# Fitting a helical minibinder to YbdO

This site on YbdO, a LysR-family transcriptional regulator from Enterobacteriaceae, poses a mixed chemical problem. Leucine-rich helices alternate with loops that expose backbone and polar side chains, so a binder must cover nonpolar surface without leaving buried polar groups short of hydrogen-bond partners.

Target sequence: MANLYDLKKFDLNLLVIFECIYQHLSISKAAAMLFITPSAVSQSLQRLRQQLNDPLFVRVGKGMTPTTACVNLHYHLQQNLEQLEKPSILIIAQNCVNVL

Starting binder: SEFDAAMDDLSARAAGHADWVADRILERYPGGAPSRRERRRVRRTVRANYREVIRIIRELVARRQ

The predicted pose of the binder on its target:
């Protein structure tokens, strides 16, 4: 049964953090780029996993590998989010952390 | 249904988020200030991309049931 409360609380700003993780395939690199803690990035990813019912990234060896759902989401987000200026990305990331 | 209503709400919020993203892109538009036609195209494109994102989310969330 889908959790309707979780859908109503879905934070679309998490998609910006998601795209940063995708581009670096690294929690710590994404955190450094966003000027937030690795714990905050990890918590944001876990929230996305729960809300989307998909792991998005899995460990293959020592690296992170996107799932099919992750690749599909990235395909539709990359052009728009890659054009965002860094100050806007940082504001979005800080807003996600503050809601945690 | 309650699920459809929740997804309609998410879609409306996504359109607002898409407009915010489009505005950020348009503020830094290559080659200077975009025309009204170009601004409309950017907004339409970003909205279309977010509609596809919402479609993917709907499919993923529906699998939980």

The 65-residue binder has two helices joined by a loop. Helix 1 runs past target L7, F10 and L12, while helix 2 meets target L52 and the stretch from A69 to N80. All structures and changes in binding described here are computed, not measured. Each trial mutates the incumbent, the best design up to that point, and is compared with it.

## 1. R64Q

R64Q, at the end of helix 2, raises predicted affinity sharply. The arginine hydrogen-bonds to the backbone of target Q50 and rests against target N53, whereas glutamine keeps only the N53 contact. The binder also shifts: its H17 gains a hydrogen bond to the target L12 backbone, its W20 moves from target I92 to V99, and its Y29 reaches target K86. The benefit may therefore come from reseating the whole interface. Q64 is carried forward.

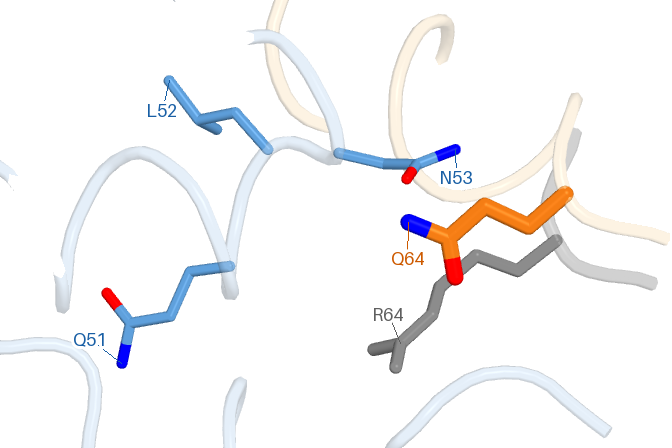
R64Q beside target Q51, L52 and N53, with the old binder laid onto the new pose, the old side chain gray, the new one orange and target residues blue. Throughout, dashed lines are the polar contacts of just the one model drawn; some don't hold up in repeat predictions, and the text doesn't count them.

## 2. H17F

With H17F in helix 1, the design is predicted to bind far worse. Phenylalanine still touches target L12 and N13, but its ring has no nitrogen to reproduce histidine's hydrogen bond to the L12 backbone. The pose shifts, and binder Y29 leaves target K86 and I89. The histidine bond plausibly helps hold the helix in register.

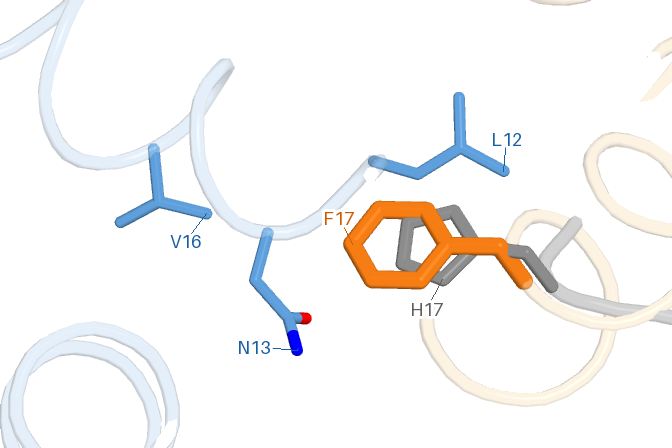
H17F near target L12, N13 and V16, with the old binder laid onto the new pose.

## 3. I57W

The helix 2 mutation I57W ranks far worse. Isoleucine lies against target F10 and L52, while the tryptophan variant cannot be placed reliably. An indole may be too bulky for this nonpolar space.

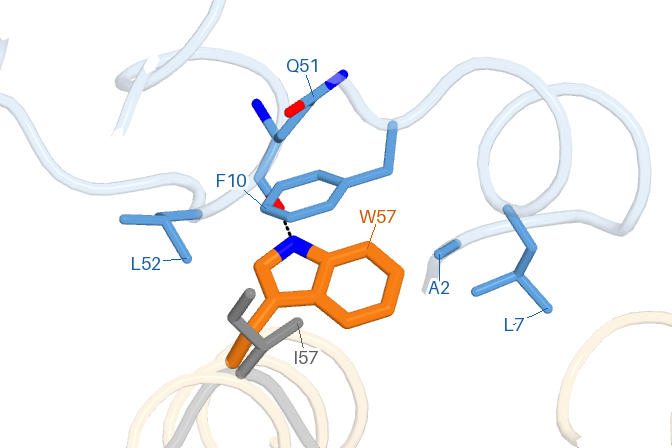
I57W with target L7, F10, Q51 and L52.

## 4. R24W

Predicted affinity falls steeply with R24W in helix 1. Arginine contacts target V99, and tryptophan meets target I92 instead. That exchange of nonpolar partners does not by itself explain so large a loss.

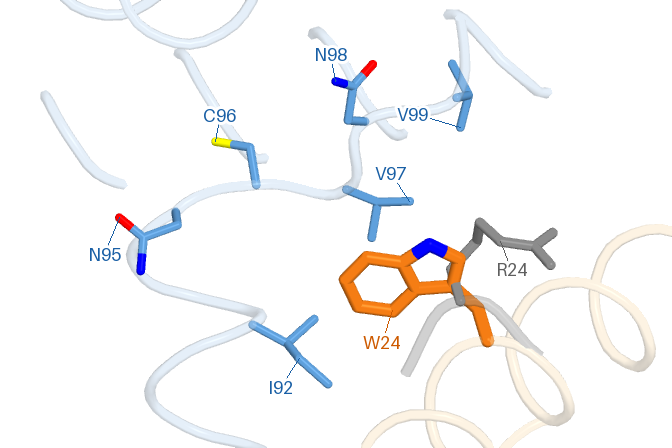
R24W with target I92 and the segment from N95 to V99.

## 5. R24Y

R24Y, at the same position, is predicted to bind far worse. The resulting arrangement is too uncertain to show what replaces arginine's contact with target V99. Together, the two aromatic substitutions suggest that a rigid ring is a poor substitute for this flexible, charged side chain.

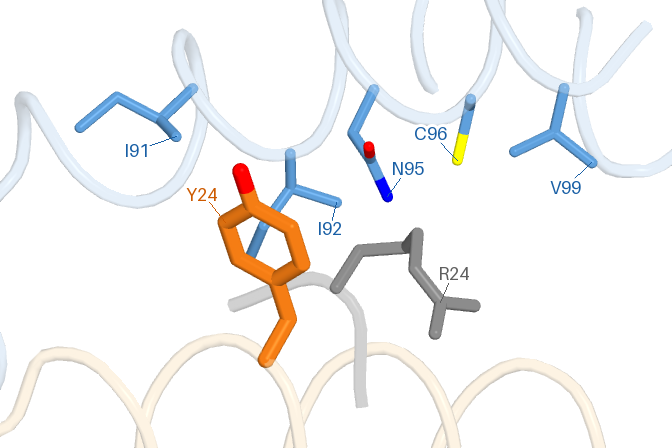
R24Y with target I91, I92, C96 and V99.

## 6. A14L and Q65E

Combining A14L in helix 1 with Q65E at the C terminus decreases predicted affinity greatly. In the incumbent, the alanine touches target L12 and the glutamine touches target A2. The variant has no dependable placement. Crowding by leucine is one possible cause and the added negative charge another, but neither is tested alone.

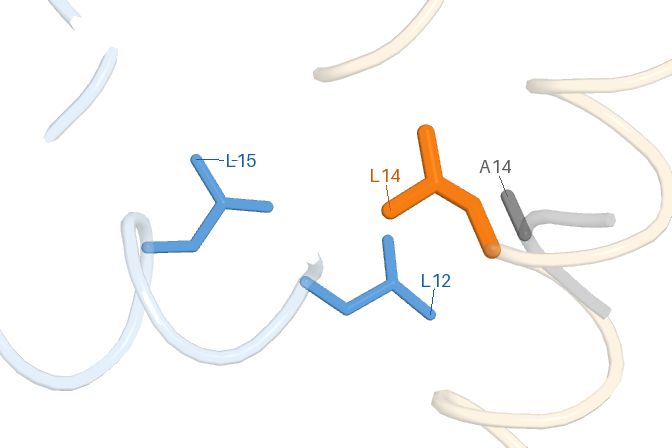
A14L beside target L12 and L15.

## 7. T45Y

T45Y in helix 2 ranks far worse. The compact threonine sits against target N80 and L81, and with tyrosine the binding geometry becomes uncertain. The helix may pass too close to the target here to accommodate a large ring.

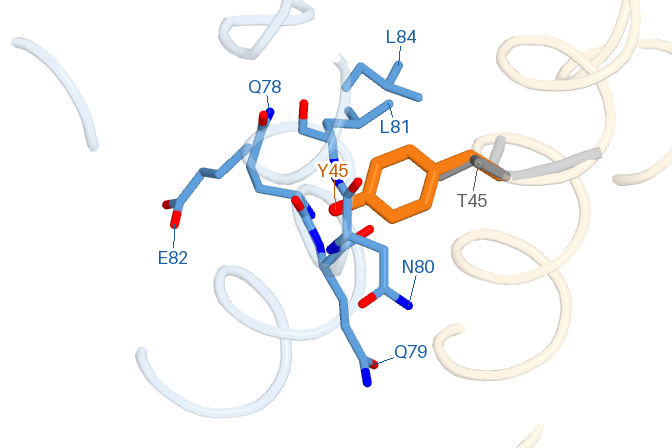
T45Y near target Q79, N80, L81 and L84, with the variant laid onto the earlier design's pose.

## 8. L60V

L60V, late in helix 2, brings a large fall in predicted affinity. Leucine spans target L52 and A69, but no trustworthy contacts emerge for valine. Being shorter and branched next to the backbone, valine may both reach less far and support the helix less well.

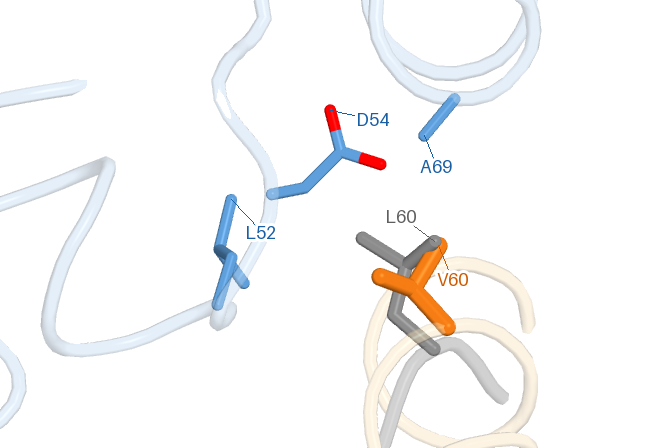
L60V with target L52, D54 and A69.

## 9. N49L

The design carrying N49L in helix 2 is predicted to bind worse. Asparagine lies against target H76, L77 and Q79 and hydrogen-bonds to the backbones of the latter two. Leucine cannot make those bonds and, in a shifted pose, meets target L12, L15, N80 and L81. Binder A6 and M7 also lose target L7. The new nonpolar contacts apparently do not repay the loss of a polar anchor.

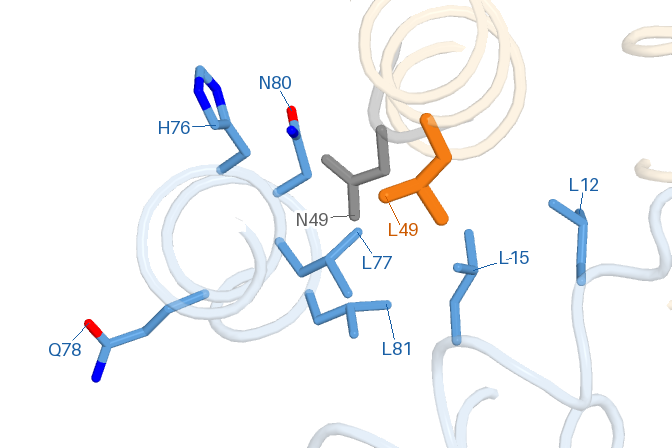
N49L with target L12, L15, H76, L77, N80 and L81.

## 10. M7F and Y29Q

Predicted affinity decreases when M7F in helix 1 accompanies Y29Q in the loop. Phenylalanine retains methionine's contact with target L7, but glutamine finds no lasting partner where tyrosine covers target K86 and I89. The binder shifts, and its H17 loses the bond to the target L12 backbone. Lost loop packing is a plausible cause, although the two mutations cannot be separated.

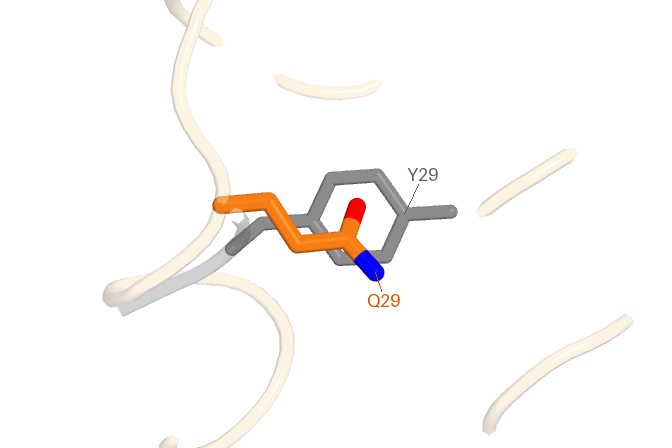
Y29Q, with the old binder laid onto the new pose and no target residue close enough to draw.

## 11. R13A

R13A in helix 1 ranks worse. Arginine hydrogen-bonds to the backbone of target L7, K8 and F10, whereas alanine only grazes target L12. A guanidinium group can donate to several carbonyls at once, and removing it probably loosens the hold on this turn of the target.

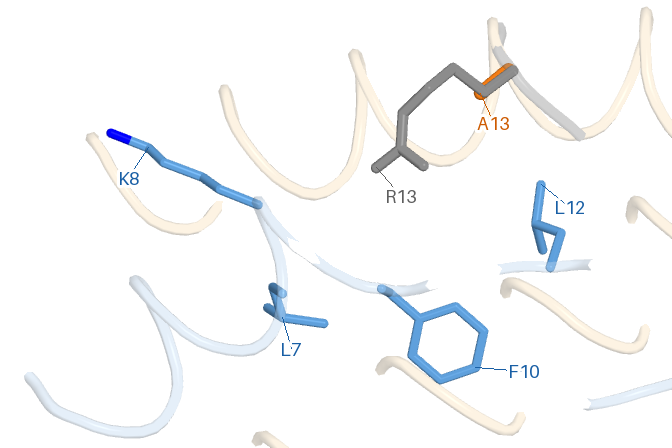
R13A with target L7, K8, F10 and L12.

## 12. R13Q and R24K

Together, the helix 1 mutations R13Q and R24K are predicted to make binding far worse. In the incumbent, R13 bonds to the target backbone at L7, K8 and F10, and R24 meets target V99. The variant cannot be positioned with confidence. Glutamine may lack the reach and donor capacity that alanine also lacks, but the lysine could contribute to the loss.

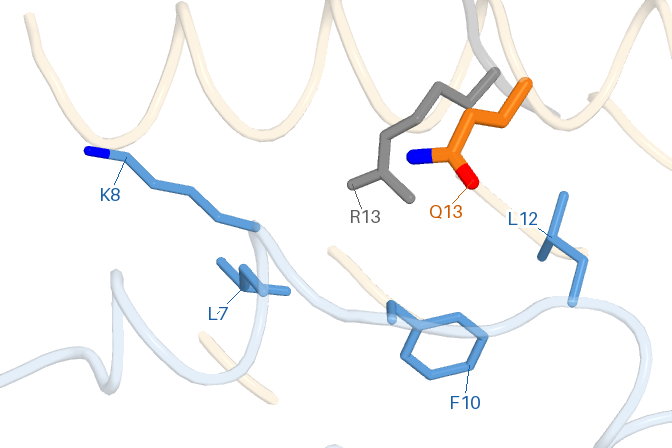
R13Q with target L7, K8, F10 and L12.

## 13. E2D and H17F

Pairing E2D with H17F in helix 1 makes predicted affinity fall sharply. The shorter aspartate nearly loses glutamate's contact with target L4. Phenylalanine again stays against target L12 and N13 without the backbone bond, and binder Y29 again leaves target K86 and I89. H17F alone produces a large loss, so the result shows only that E2D does not rescue it.

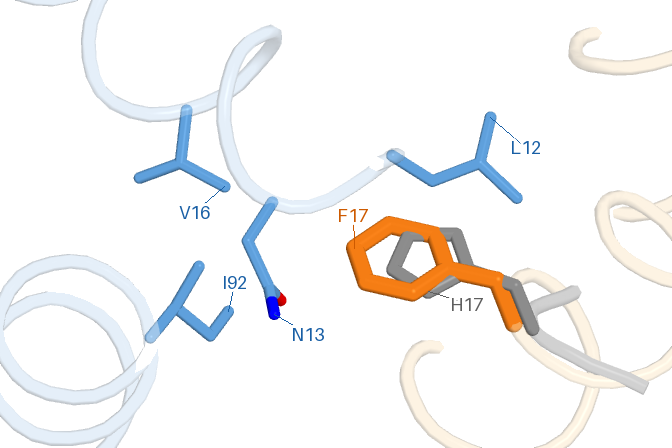
H17F near target L12, N13, V16 and I92, with the old binder laid onto the new pose.

## 14. I56F

With I56F in helix 2, predicted affinity increases. Phenylalanine keeps isoleucine's contacts with target N72, L73 and H76 and extends to A69. Nearby, binder Q64 gains hydrogen bonds to the backbone of target L52 and N53, although some packing is lost elsewhere, including binder A6 against target L7. The broad ring appears to suit this face of the target helix, covering an additional turn. F56 joins Q64 in the incumbent.

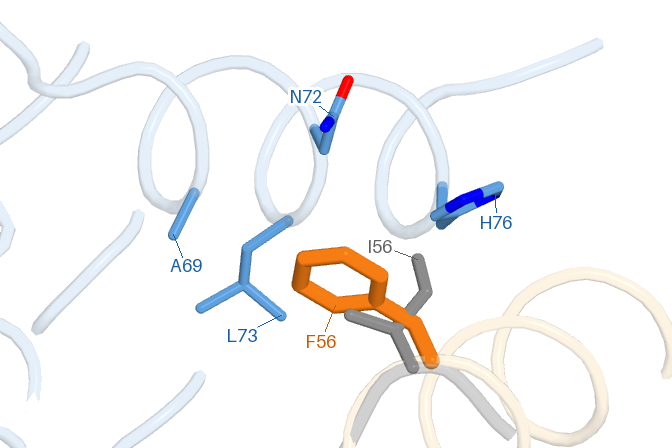
I56F with target A69, N72, L73 and H76.

## 15. L60H

L60H in helix 2 ranks far worse. Histidine stays against target L52 and hydrogen-bonds to its backbone, but exchanges target A69 for D54. Farther along the helix, binder N49 loses its bond to the target Q79 backbone. Taken with the valine result, this suggests that leucine's nonpolar shape is worth more here than an added hydrogen bond.

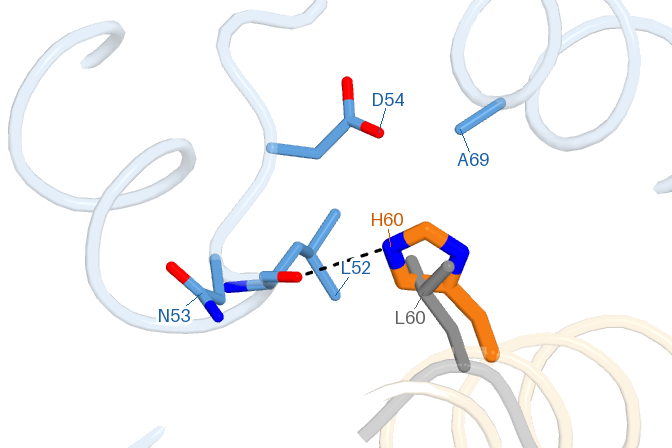
L60H with target L52, N53, D54 and A69.

## 16. P30E

The loop mutation P30E decreases predicted affinity greatly. Proline rests against target S88 while its backbone hydrogen-bonds to target K86. Glutamate makes no persistent contact, and the distant bond between binder H17 and target L12 also disappears. Proline's restricted geometry may hold the loop in a shape that fits the target.

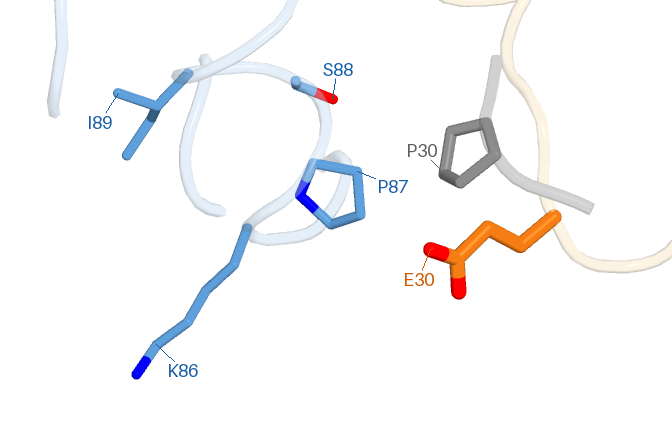
P30E with target K86, P87, S88 and I89.

## 17. L60H and Q64N

The helix 2 pair L60H and Q64N is predicted to bind far worse. Histidine keeps target A69 and hydrogen-bonds to target D54, but gives up leucine's contact with target L52. Asparagine, a methylene shorter than glutamine, only brushes target L52 and N53 and loses the hydrogen bonds to them. Since L60H alone is already very costly, the effect of Q64N remains unresolved.

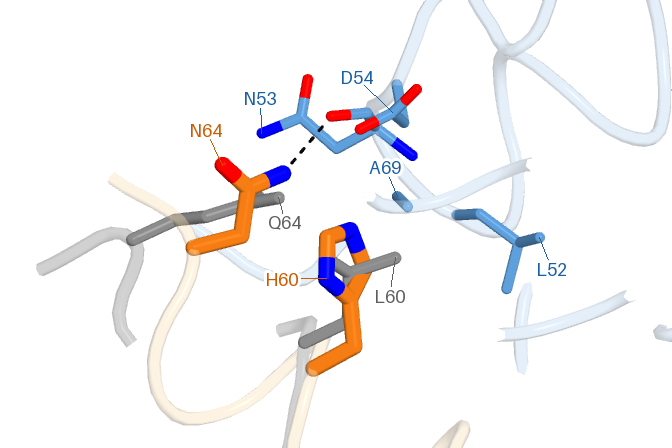
Q64N and L60H with target L52, N53, D54 and A69.

## 18. E52S and V61L

Predicted affinity rises when E52S and V61L are combined in helix 2. Serine keeps glutamate's contact with target H76 and adds hydrogen bonds to target H76 and Q79. Leucine exchanges valine's contact with target A2 for the larger nonpolar side chains of target L7 and L52.

Elsewhere, binder R41 gains a bond to the target Q83 backbone and binder N49 to target N80, while binder I57 loses target F10 and binder Q64 loses its bonds to target N53. Better polar pairing, fuller hydrophobic packing or both could account for the improvement. Both mutations are kept.

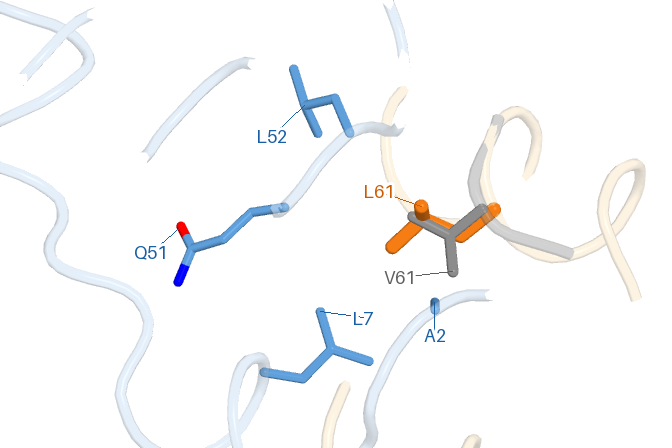
V61L with target A2, L7, Q51 and L52.

## The final design and what the target favors

The best design overall carries E52S, I56F, V61L and R64Q. It ranks far better than the starting binder, and its interface is predicted with confidence.

Final binder: SEFDAAMDDLSARAAGHADWVADRILERYPGGAPSRRERRRVRRTVRANYRSVIRFIRELLARQQ

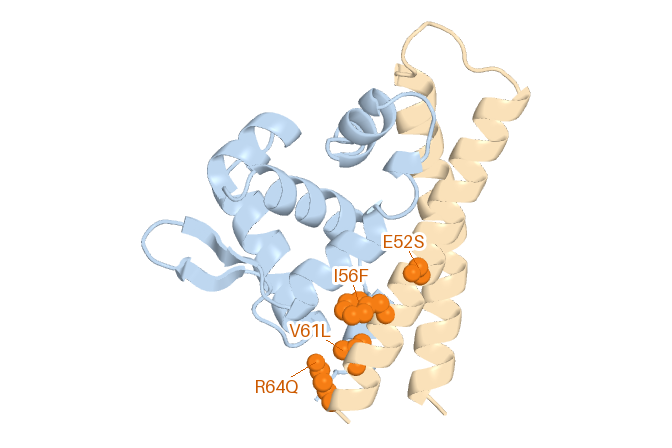
The whole final complex, with the target pale blue, the binder pale orange and side chains that differ from the start as orange spheres.

The predictions favor polar side chains that can reach the target backbone. Binder R13 and H17 serve the target turn from K8 to L12, binder N49 bonds to target L77, and binder Q64 to target L52. Nonpolar replacements at binder positions 13, 17 and 49 all lower predicted affinity, and glutamine is strongly preferred to arginine at 64.

Nonpolar contacts are favored when their shape matches the surface. On the binder, that means phenylalanine at 56 along the target helix from A69 to H76, with isoleucine at 57 and leucine at 60 against target L52. A small polar serine at binder position 52 and a leucine at 61 are supported as a pair. In the binder loop, the predictions favor keeping P30 and, less certainly, Y29 against target K86 and I89.

They argue against large aromatic rings at binder positions 24, 45 and 57, valine or histidine at 60, and glutamate at 30. The favored binder extends its hydrophobic coverage where there is room while preserving its main hydrogen bonds to the target backbone.